# Minibinder mutations against a Peronosporaceae mitochondrial transcription termination factor

Target sequence: MYVGQLSMEAVDRTVRFLRDRGLSQTQALRTISLQVTMCRYSTELMETKIEWLSNLGLSHDKINSIIRRFPHILGSSLENLQTTVAWFLSKGVPETKIPYVFTIFPQSVFFKQEDNLDQKVEVFKEIGCDESQITRILTLAPQVLSHKADKLEYNANYLVELGVPAEKLPAVIARVPACLGLSSARIKETVDMLDEMFGAGAGAHALTWNPVILMHNIGELRRSFKYLVSIGFTKERLEKNTRLITRSASRFLRPRAQFLRSKGVDVVSWTAWINMSENDFKGEYPGYEKFMTEYKARQKKRRASAP

Starting binder sequence: MKFIDFNRKFSSPEEKEEFKDSIVKFGKEQGFSDPEIKVFALLANFFNFSLEDVKRLMERYKKR

Folding the sequences together gives this model.
Amino acid sequence: MYVGQLSMEAVDRTVRFLRDRGLSQTQALRTISLQVTMCRYSTELMETKIEWLSNLGLSHDKINSIIRRFPHILGSSLENLQTTVAWFLSKGVPETKIPYVFTIFPQSVFFKQEDNLDQKVEVFKEIGCDESQITRILTLAPQVLSHKADKLEYNANYLVELGVPAEKLPAVIARVPACLGLSSARIKETVDMLDEMFGAGAGAHALTWNPVILMHNIGELRRSFKYLVSIGFTKERLEKNTRLITRSASRFLRPRAQFLRSKGVDVVSWTAWINMSENDFKGEYPGYEKFMTEYKARQKKRRASAP
Amino acid sequence: MKFIDFNRKFSSPEEKEEFKDSIVKFGKEQGFSDPEIKVFALLANFFNFSLEDVKRLMERYKKR
Repeated sequence: MYVGQLSMEAVDRTVRFLRDRGLSQTQALRTISLQVTMCRYSTELMETKIEWLSNLGLSHDKINSIIRRFPHILGSSLENLQTTVAWFLSKGVPETKIPYVFTIFPQSVFFKQEDNLDQKVEVFKEIGCDESQITRILTLAPQVLSHKADKLEYNANYLVELGVPAEKLPAVIARVPACLGLSSARIKETVDMLDEMFGAGAGAHALTWNPVILMHNIGELRRSFKYLVSIGFTKERLEKNTRLITRSASRFLRPRAQFLRSKGVDVVSWTAWINMSENDFKGEYPGYEKFMTEYKARQKKRRASAP
Repeated sequence: MKFIDFNRKFSSPEEKEEFKDSIVKFGKEQGFSDPEIKVFALLANFFNFSLEDVKRLMERYKKR
């Protein structure tokens, strides 16, 4: 038996382990590329970590999602996994939400509590977030902790510099903590676009009352703005409810508006259609699914014919 | 496409590049995508596989 055969057997064993969990061969190979050292883990070691994750409350599919994105977790010590959970619990995160926190931020096991995570919590406290706001951030958007404390602090101060009132900042951050991870240039681009659309100060106002707008693609916001104006929305009305421009023009606004107009609905005077969930809209308008199928076919044909 | 820098000794930079090129060429012949070929190169570096061993591994995982 050659040494190469033993090493190939380690690769085969690792691929088989992942395949037996339901990963495709492509997914298994991609997973290994993220952490090739996992080929030296015993099956027993990996199963121990999977069992721990299952007992935490994670489903089979969620565990596979974590493994595919961060196979390093299978090599983390049980002590490290346990102290990470204890830290979140100590910050008020409900036990029932711990599986969700691990689902969206498995990298949490790579950060030291005293030297790293606690420093970031102190940034939120210095901004003025109370304990319930911090718990909300850690429960719903723990991935914000992947950013350095200096970046979180800088971006928080930058929002105030752009015109967000300091007394409103804790609520803005607790609602959309992910905005602290954006580059300052990206934040400024959104503010500048909103000021161009609606006038000076509109960007700061939108960040204060609708901060989720920071998380949307600038080009998509422009297209949605232009589309809604083109069908009769006024700038004043859109300024008062900037959420309306966060829906995609091509995939959402246009097909719904065209369908409703075909039914005689005045889509400008009645705007609930923009806010309705897909299920509610399909329930209210049963013909919409057939319309969408035909609409998508027309759009595919149009793209195929374009010069 | 950039591969990882191999840890093993080569007689020359040209030999190292030829090893990399051979992995890419054979992987494409077997129908693997660039990301998949990169995985085999990473494994070759980690386990110090010969070119022949890498080719055998790729053949083992080839789709029909």

All structures and binding effects were computed predictions, not measurements.

## Phe32→Tyr/Phe40→Tyr/Tyr61→Leu

The binder with Phe32→Tyr/Phe40→Tyr/Tyr61→Leu was predicted to bind less avidly than the starting design. Binder Tyr32 stayed peripheral, and Tyr40 gained packing against target Leu29. Leucine at binder position 61 lost the hydrogen bond to target Asp12, but no mutation could be blamed individually.

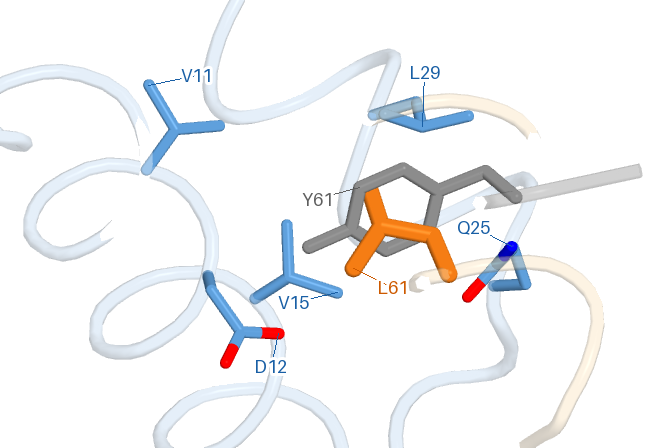
Tyr61→Leu (old side chain gray, new orange) beside target Asp12, Val15 and Gln25 (blue). Only one of the repeated predictions is pictured each time, with dashes for its possible hydrogen bonds; the discussion ignores those that don't recur across predictions.

## Glu36→Ile/Phe46→Leu/Phe47→Leu

Given Glu36→Ile/Phe46→Leu/Phe47→Leu, binding was expected to diminish. Binder position 36 traded a hydrogen bond to target Thr26 for packing against Leu29. The two phenylalanines had covered target Ser7, Ala10, Val11, Val36, Thr37, Cys39 and Arg40. The leucines reached only target Val36 and Leu6, suggesting that this surface suited broad aromatic rings.

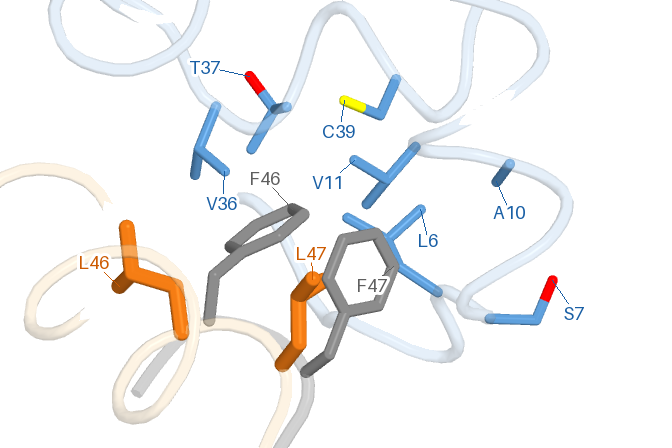
Phe46→Leu/Phe47→Leu near target Leu6, Val11, Val36 and Cys39.

## Phe46→Ser/Phe47→Asp/Arg60→Gly

The modelled interface for Phe46→Ser/Phe47→Asp/Arg60→Gly was far worse than that of the running best. The mutant could not be placed reliably on the target. Probable causes were the removal of both rings and of the salt bridge to target Asp12, and a new charge where nonpolar target Val11 had been covered.

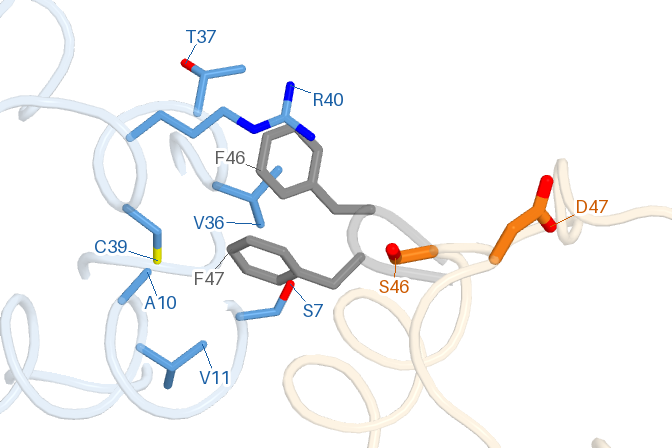
Phe46→Ser/Phe47→Asp, laid onto the earlier pose, near target Val11, Val36 and Arg40.

## Val39→Asn/Arg56→Val/Leu57→Phe

The Val39→Asn/Arg56→Val/Leu57→Phe mutant was predicted to bind less avidly than the running best. Binder Val39 had rested against target Leu29 and Ser33, and the other two residues against target Met8. Added polarity and altered shapes may have disturbed this packing, although the binding geometry was too uncertain to tell.

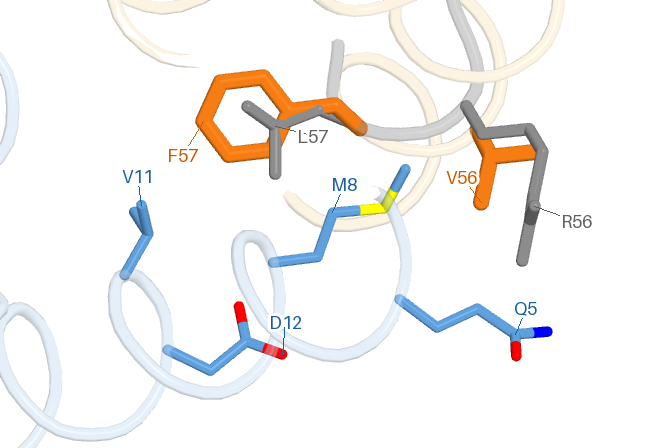
Arg56→Val/Leu57→Phe near target Met8 and Val11.

## Phe46→Tyr/Tyr61→Leu

With Phe46→Tyr/Tyr61→Leu, binding was expected to improve, and this mutant became the running best. Binder Tyr46 kept the ring's packing against target Val36, Thr37 and Arg40 and added a hydrogen bond to that arginine. Binder Leu61 still touched target Val15 but could not hydrogen-bond to Asp12, which gained a salt bridge from binder Arg64. The new polar contacts plausibly outweighed the lost one.

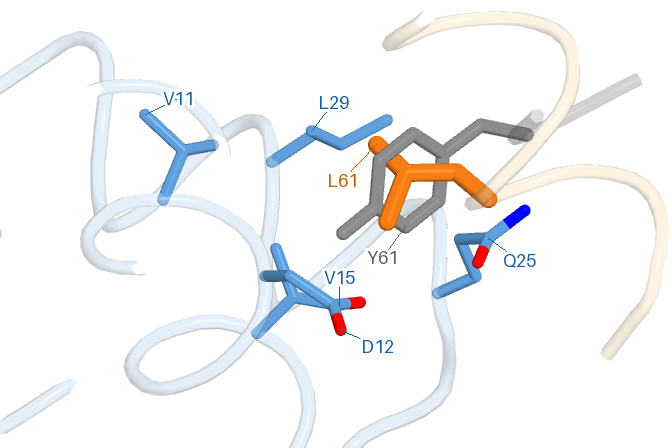
Tyr61→Leu beside target Asp12, Val15 and Gln25.

## Leu42→Pro/Asp53→Glu/Leu61→Tyr

The computed interface for Leu42→Pro/Asp53→Glu/Leu61→Tyr was about equal to that of the running best, which was retained. Binder Pro42 still met target Ser33, and binder Glu53 stayed marginal. The restored tyrosine regained its hydrogen bond to target Asp12, perhaps offset by binder Glu36 losing target Thr26 and Leu29.

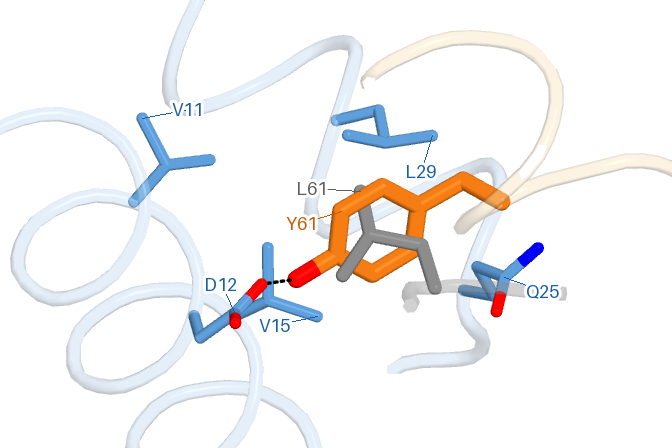
Leu61→Tyr beside target Asp12, Val15, Gln25 and Leu29.

## Asp53→Glu/Arg56→Glu

The binder with Asp53→Glu/Arg56→Glu was predicted to bind about as avidly as the running best and was not adopted. Binder Glu53 reached target Gly4 and Met8. Binder position 56 still lay against target Met8 despite its charge reversal, suggesting that this contact depended little on charge.

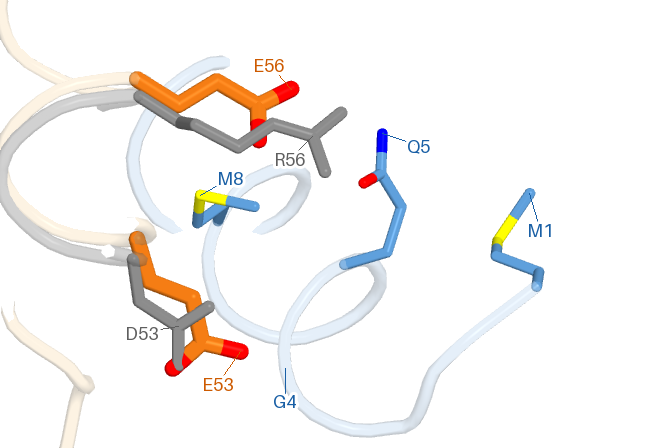
Asp53→Glu/Arg56→Glu near target Gly4 and Met8.

## Leu42→Lys/Phe47→His/Arg64→Ile

Given Leu42→Lys/Phe47→His/Arg64→Ile, expected binding fell sharply. No dependable arrangement of the complex emerged. Lysine brought charge to a position that had faced target Ser33, and isoleucine could not retain the salt bridge to target Asp12. Histidine, smaller and more polar than phenylalanine, probably suited target Val11 and Cys39 poorly.

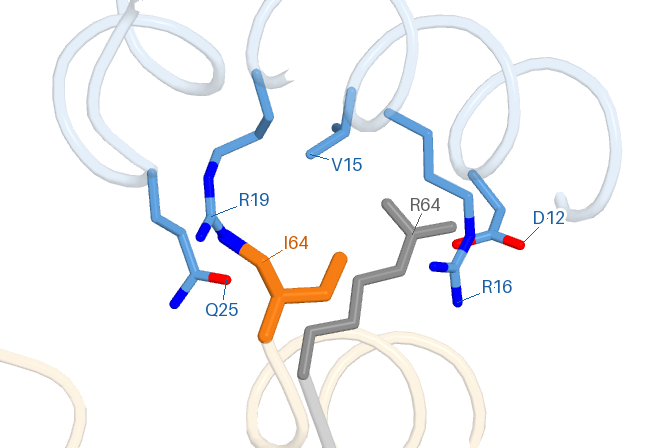
Arg64→Ile near target Asp12 and Arg16.

## Ile23→Phe/Asp53→Glu

The modelled interface for Ile23→Phe/Asp53→Glu roughly matched that of the running best, and neither mutation was kept. Binder position 23 made no lasting target contact before or after, while position 53 still only grazed target Gly4 and Met8. Binder Arg64 lost its salt bridge to target Asp12 without evident cost.

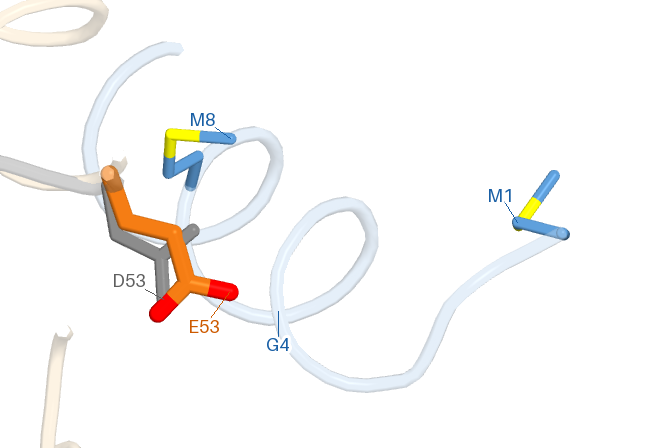
Asp53→Glu near target Met1, Gly4 and Met8.

## Leu42→Pro/Asn48→Glu

The Leu42→Pro/Asn48→Glu mutant was predicted to bind more avidly than the running best and replaced it. Direct contacts did not explain this: the proline gave up leucine's packing against target Ser33, and binder position 48 still had no steady partner.

Elsewhere, binder Phe32, Pro35 and Val39 gained target Leu29, Arg30 and Ile32, respectively, while hydrogen bonds to target Arg40 and Gln25 disappeared. Proline constrains the backbone and may have adjusted how the binder's second helix sat.

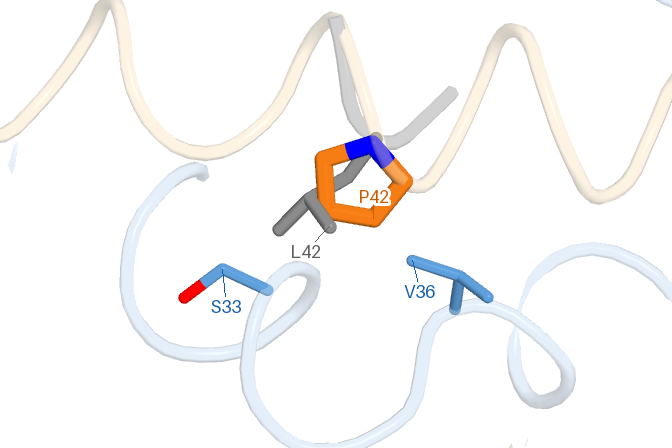
Leu42→Pro near target Ser33 and Val36.

## Glu36→Leu/Pro42→Ile/Arg60→Tyr

With Glu36→Leu/Pro42→Ile/Arg60→Tyr, binding was expected to be greatly diminished. Binder Leu36 lost the hydrogen bond to target Thr26, and binder Ile42 only brushed the surface. The packing just gained by binder Phe32, Pro35 and Val39 vanished. Binder Tyr60 left target Met8 and offered Asp12 a hydrogen bond, probably a poor substitute for arginine's salt bridge.

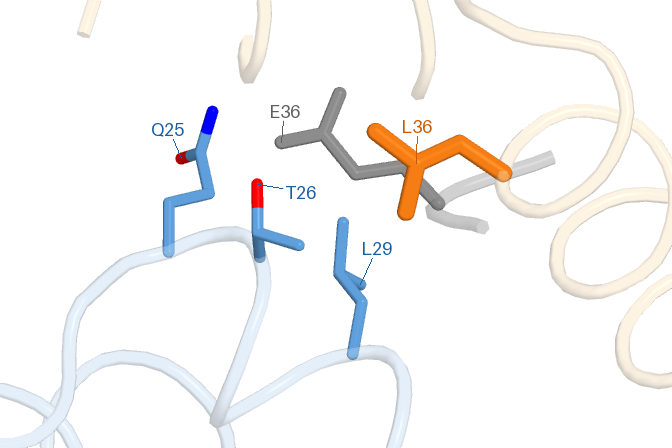
Glu36→Leu near target Gln25, Thr26 and Leu29.

## Ser33→Phe/Phe47→Leu

The computed interface for binder Ser33→Phe/Phe47→Leu was far worse than that of the running best. The mutant's placement was unresolved. The loop serine had scarcely reached target Thr26, whereas binder Phe47 had covered target Ser7, Val11, Cys39 and Arg40. Losing that ring was the likelier cause, though a bulkier loop could have contributed.

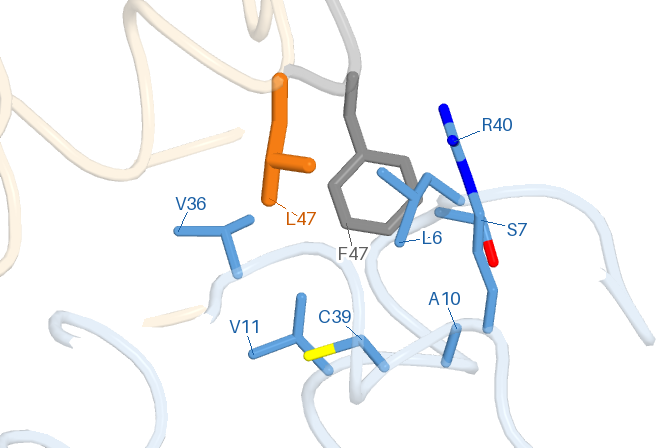
Phe47→Leu near target Ser7, Val11, Cys39 and Arg40.

## Leu43→Met/Arg64→Glu

The binder with Leu43→Met/Arg64→Glu was predicted to bind much less avidly than the running best. Its contacts could not be assigned reliably. Flexible methionine may have fitted target Val11, Ile32 and Val36 less snugly than branched leucine. Glutamate may also have repelled target Asp12, the arginine's former partner.

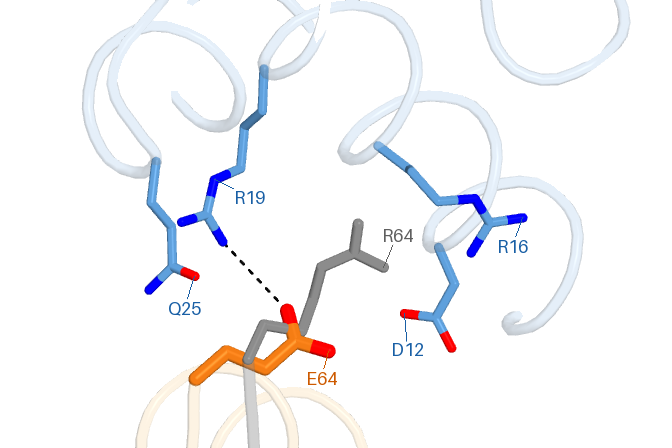
Arg64→Glu near target Asp12, Arg16 and Arg19.

## Ile23→Phe/Leu43→Ile/Leu61→Tyr

Given Ile23→Phe/Leu43→Ile/Leu61→Tyr, expected binding improved, making this mutant the running best. Binder Tyr61 hydrogen-bonded to target Asp12, formed a backbone hydrogen bond with Gln25, and lay against Val15, Gln25 and Leu29. Binder Ile43 retained only target Ile32, and binder Phe23 had no consistent contact.

The binder also shifted, bringing its Val39, Phe40 and Pro42 against target Arg30, Leu29 and Ser33, respectively, while the hydrogen bond to target Thr26 broke. Both aromatic mutations had appeared in neutral mutants, so the gain may have depended on Ile43 or on the combination.

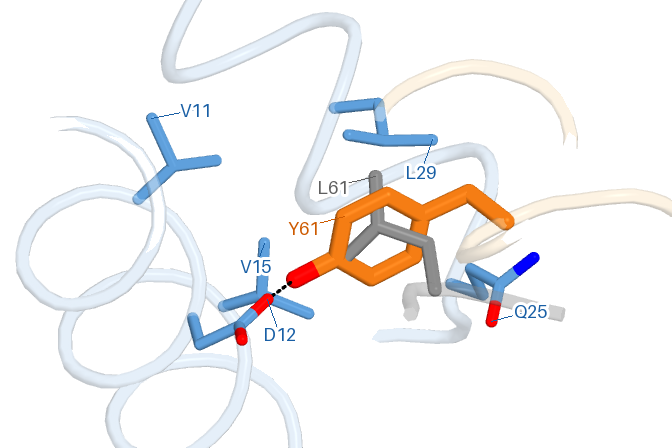
Leu61→Tyr beside target Asp12, Val15, Gln25 and Leu29.

## Arg56→His/Leu57→Val

The modelled interface for Arg56→His/Leu57→Val was worse than that of the running best. Histidine lost arginine's contact with target Tyr2 and only skimmed target Met8, which valine still touched. The shorter side chains probably covered this patch less fully.

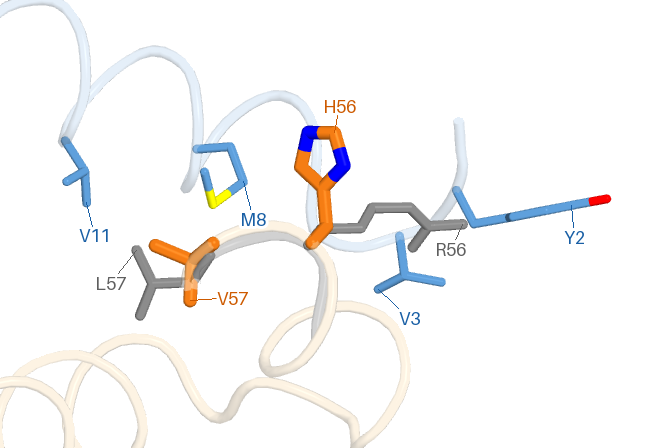
Arg56→His/Leu57→Val near target Tyr2 and Met8.

## Ile43→Lys/Arg60→Lys

The Ile43→Lys/Arg60→Lys mutant was predicted to bind far less avidly than the running best. No trustworthy binding geometry was found. Binder Ile43 had rested against target Ile32, where burying a charge would probably be costly. Binder Lys60 stayed positive but lacked arginine's forked head for pairing with target Asp12.

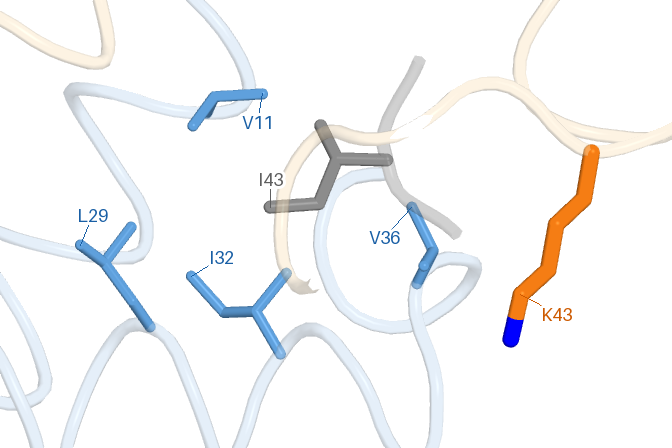
Ile43→Lys, laid onto the earlier pose, near target Val11, Ile32 and Val36.

## Ile43→Val/Tyr46→Glu/Arg56→Glu

With Ile43→Val/Tyr46→Glu/Arg56→Glu, binding was expected to weaken. Binder position 43 switched from target Ile32 to Val36, and position 56 from target Tyr2 to Met8. Binder Glu46 formed a salt bridge with target Arg40 but lost Thr37. The charge pair apparently did not compensate for reduced packing.

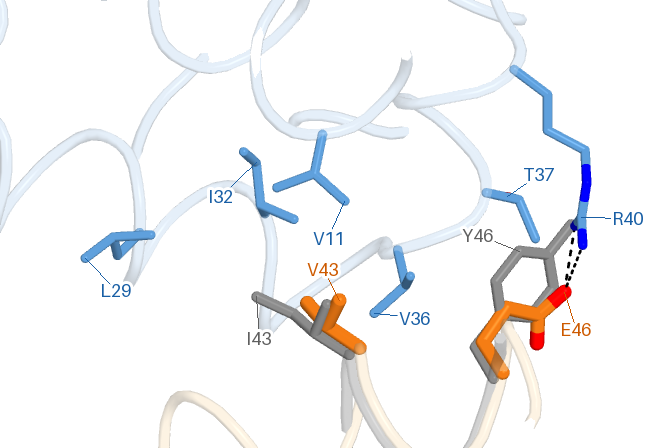
Ile43→Val/Tyr46→Glu near target Ile32, Val36, Thr37 and Arg40.

## Final design and target preferences

The best design carried Ile23→Phe/Leu42→Pro/Leu43→Ile/Phe46→Tyr/Asn48→Glu, with Tyr61 restored. It had a confidently modelled interface and was predicted to bind far better than the start.

Final binder sequence: MKFIDFNRKFSSPEEKEEFKDSFVKFGKEQGFSDPEIKVFAPIANYFEFSLEDVKRLMERYKKR

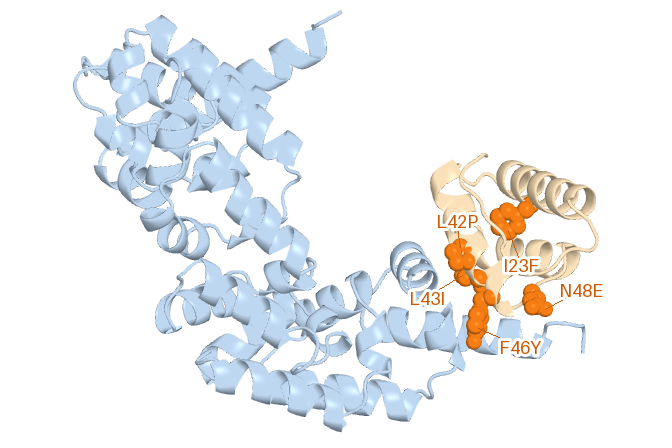
The final complex, with the target pale blue, the binder pale orange and side chains differing from the start as orange spheres.

On the binder's second helix, the predictions favored two aromatic rings: Phe47 against target Ser7, Val11, Val36 and Cys39, and Tyr46 against target Val36, Thr37 and Arg40. They also favored nonpolar binder residues (Val39, Phe40, Pro42, and isoleucine or leucine at 43) along target Leu29 to Ser33.

On the third helix, they favored long side chains at 56 and 57 over target Tyr2 and Met8, the latter also covered by the binder's loop residue Phe49. Target Asp12 was paired with binder Arg60 and Tyr61, although leucine could serve at 61.

Mutants that removed the ring at 46, replaced Phe47 or Arg60, or put polar side chains at 39 or 43 were always predicted to bind worse. The predictions therefore favored avoiding these changes, although none was tested alone.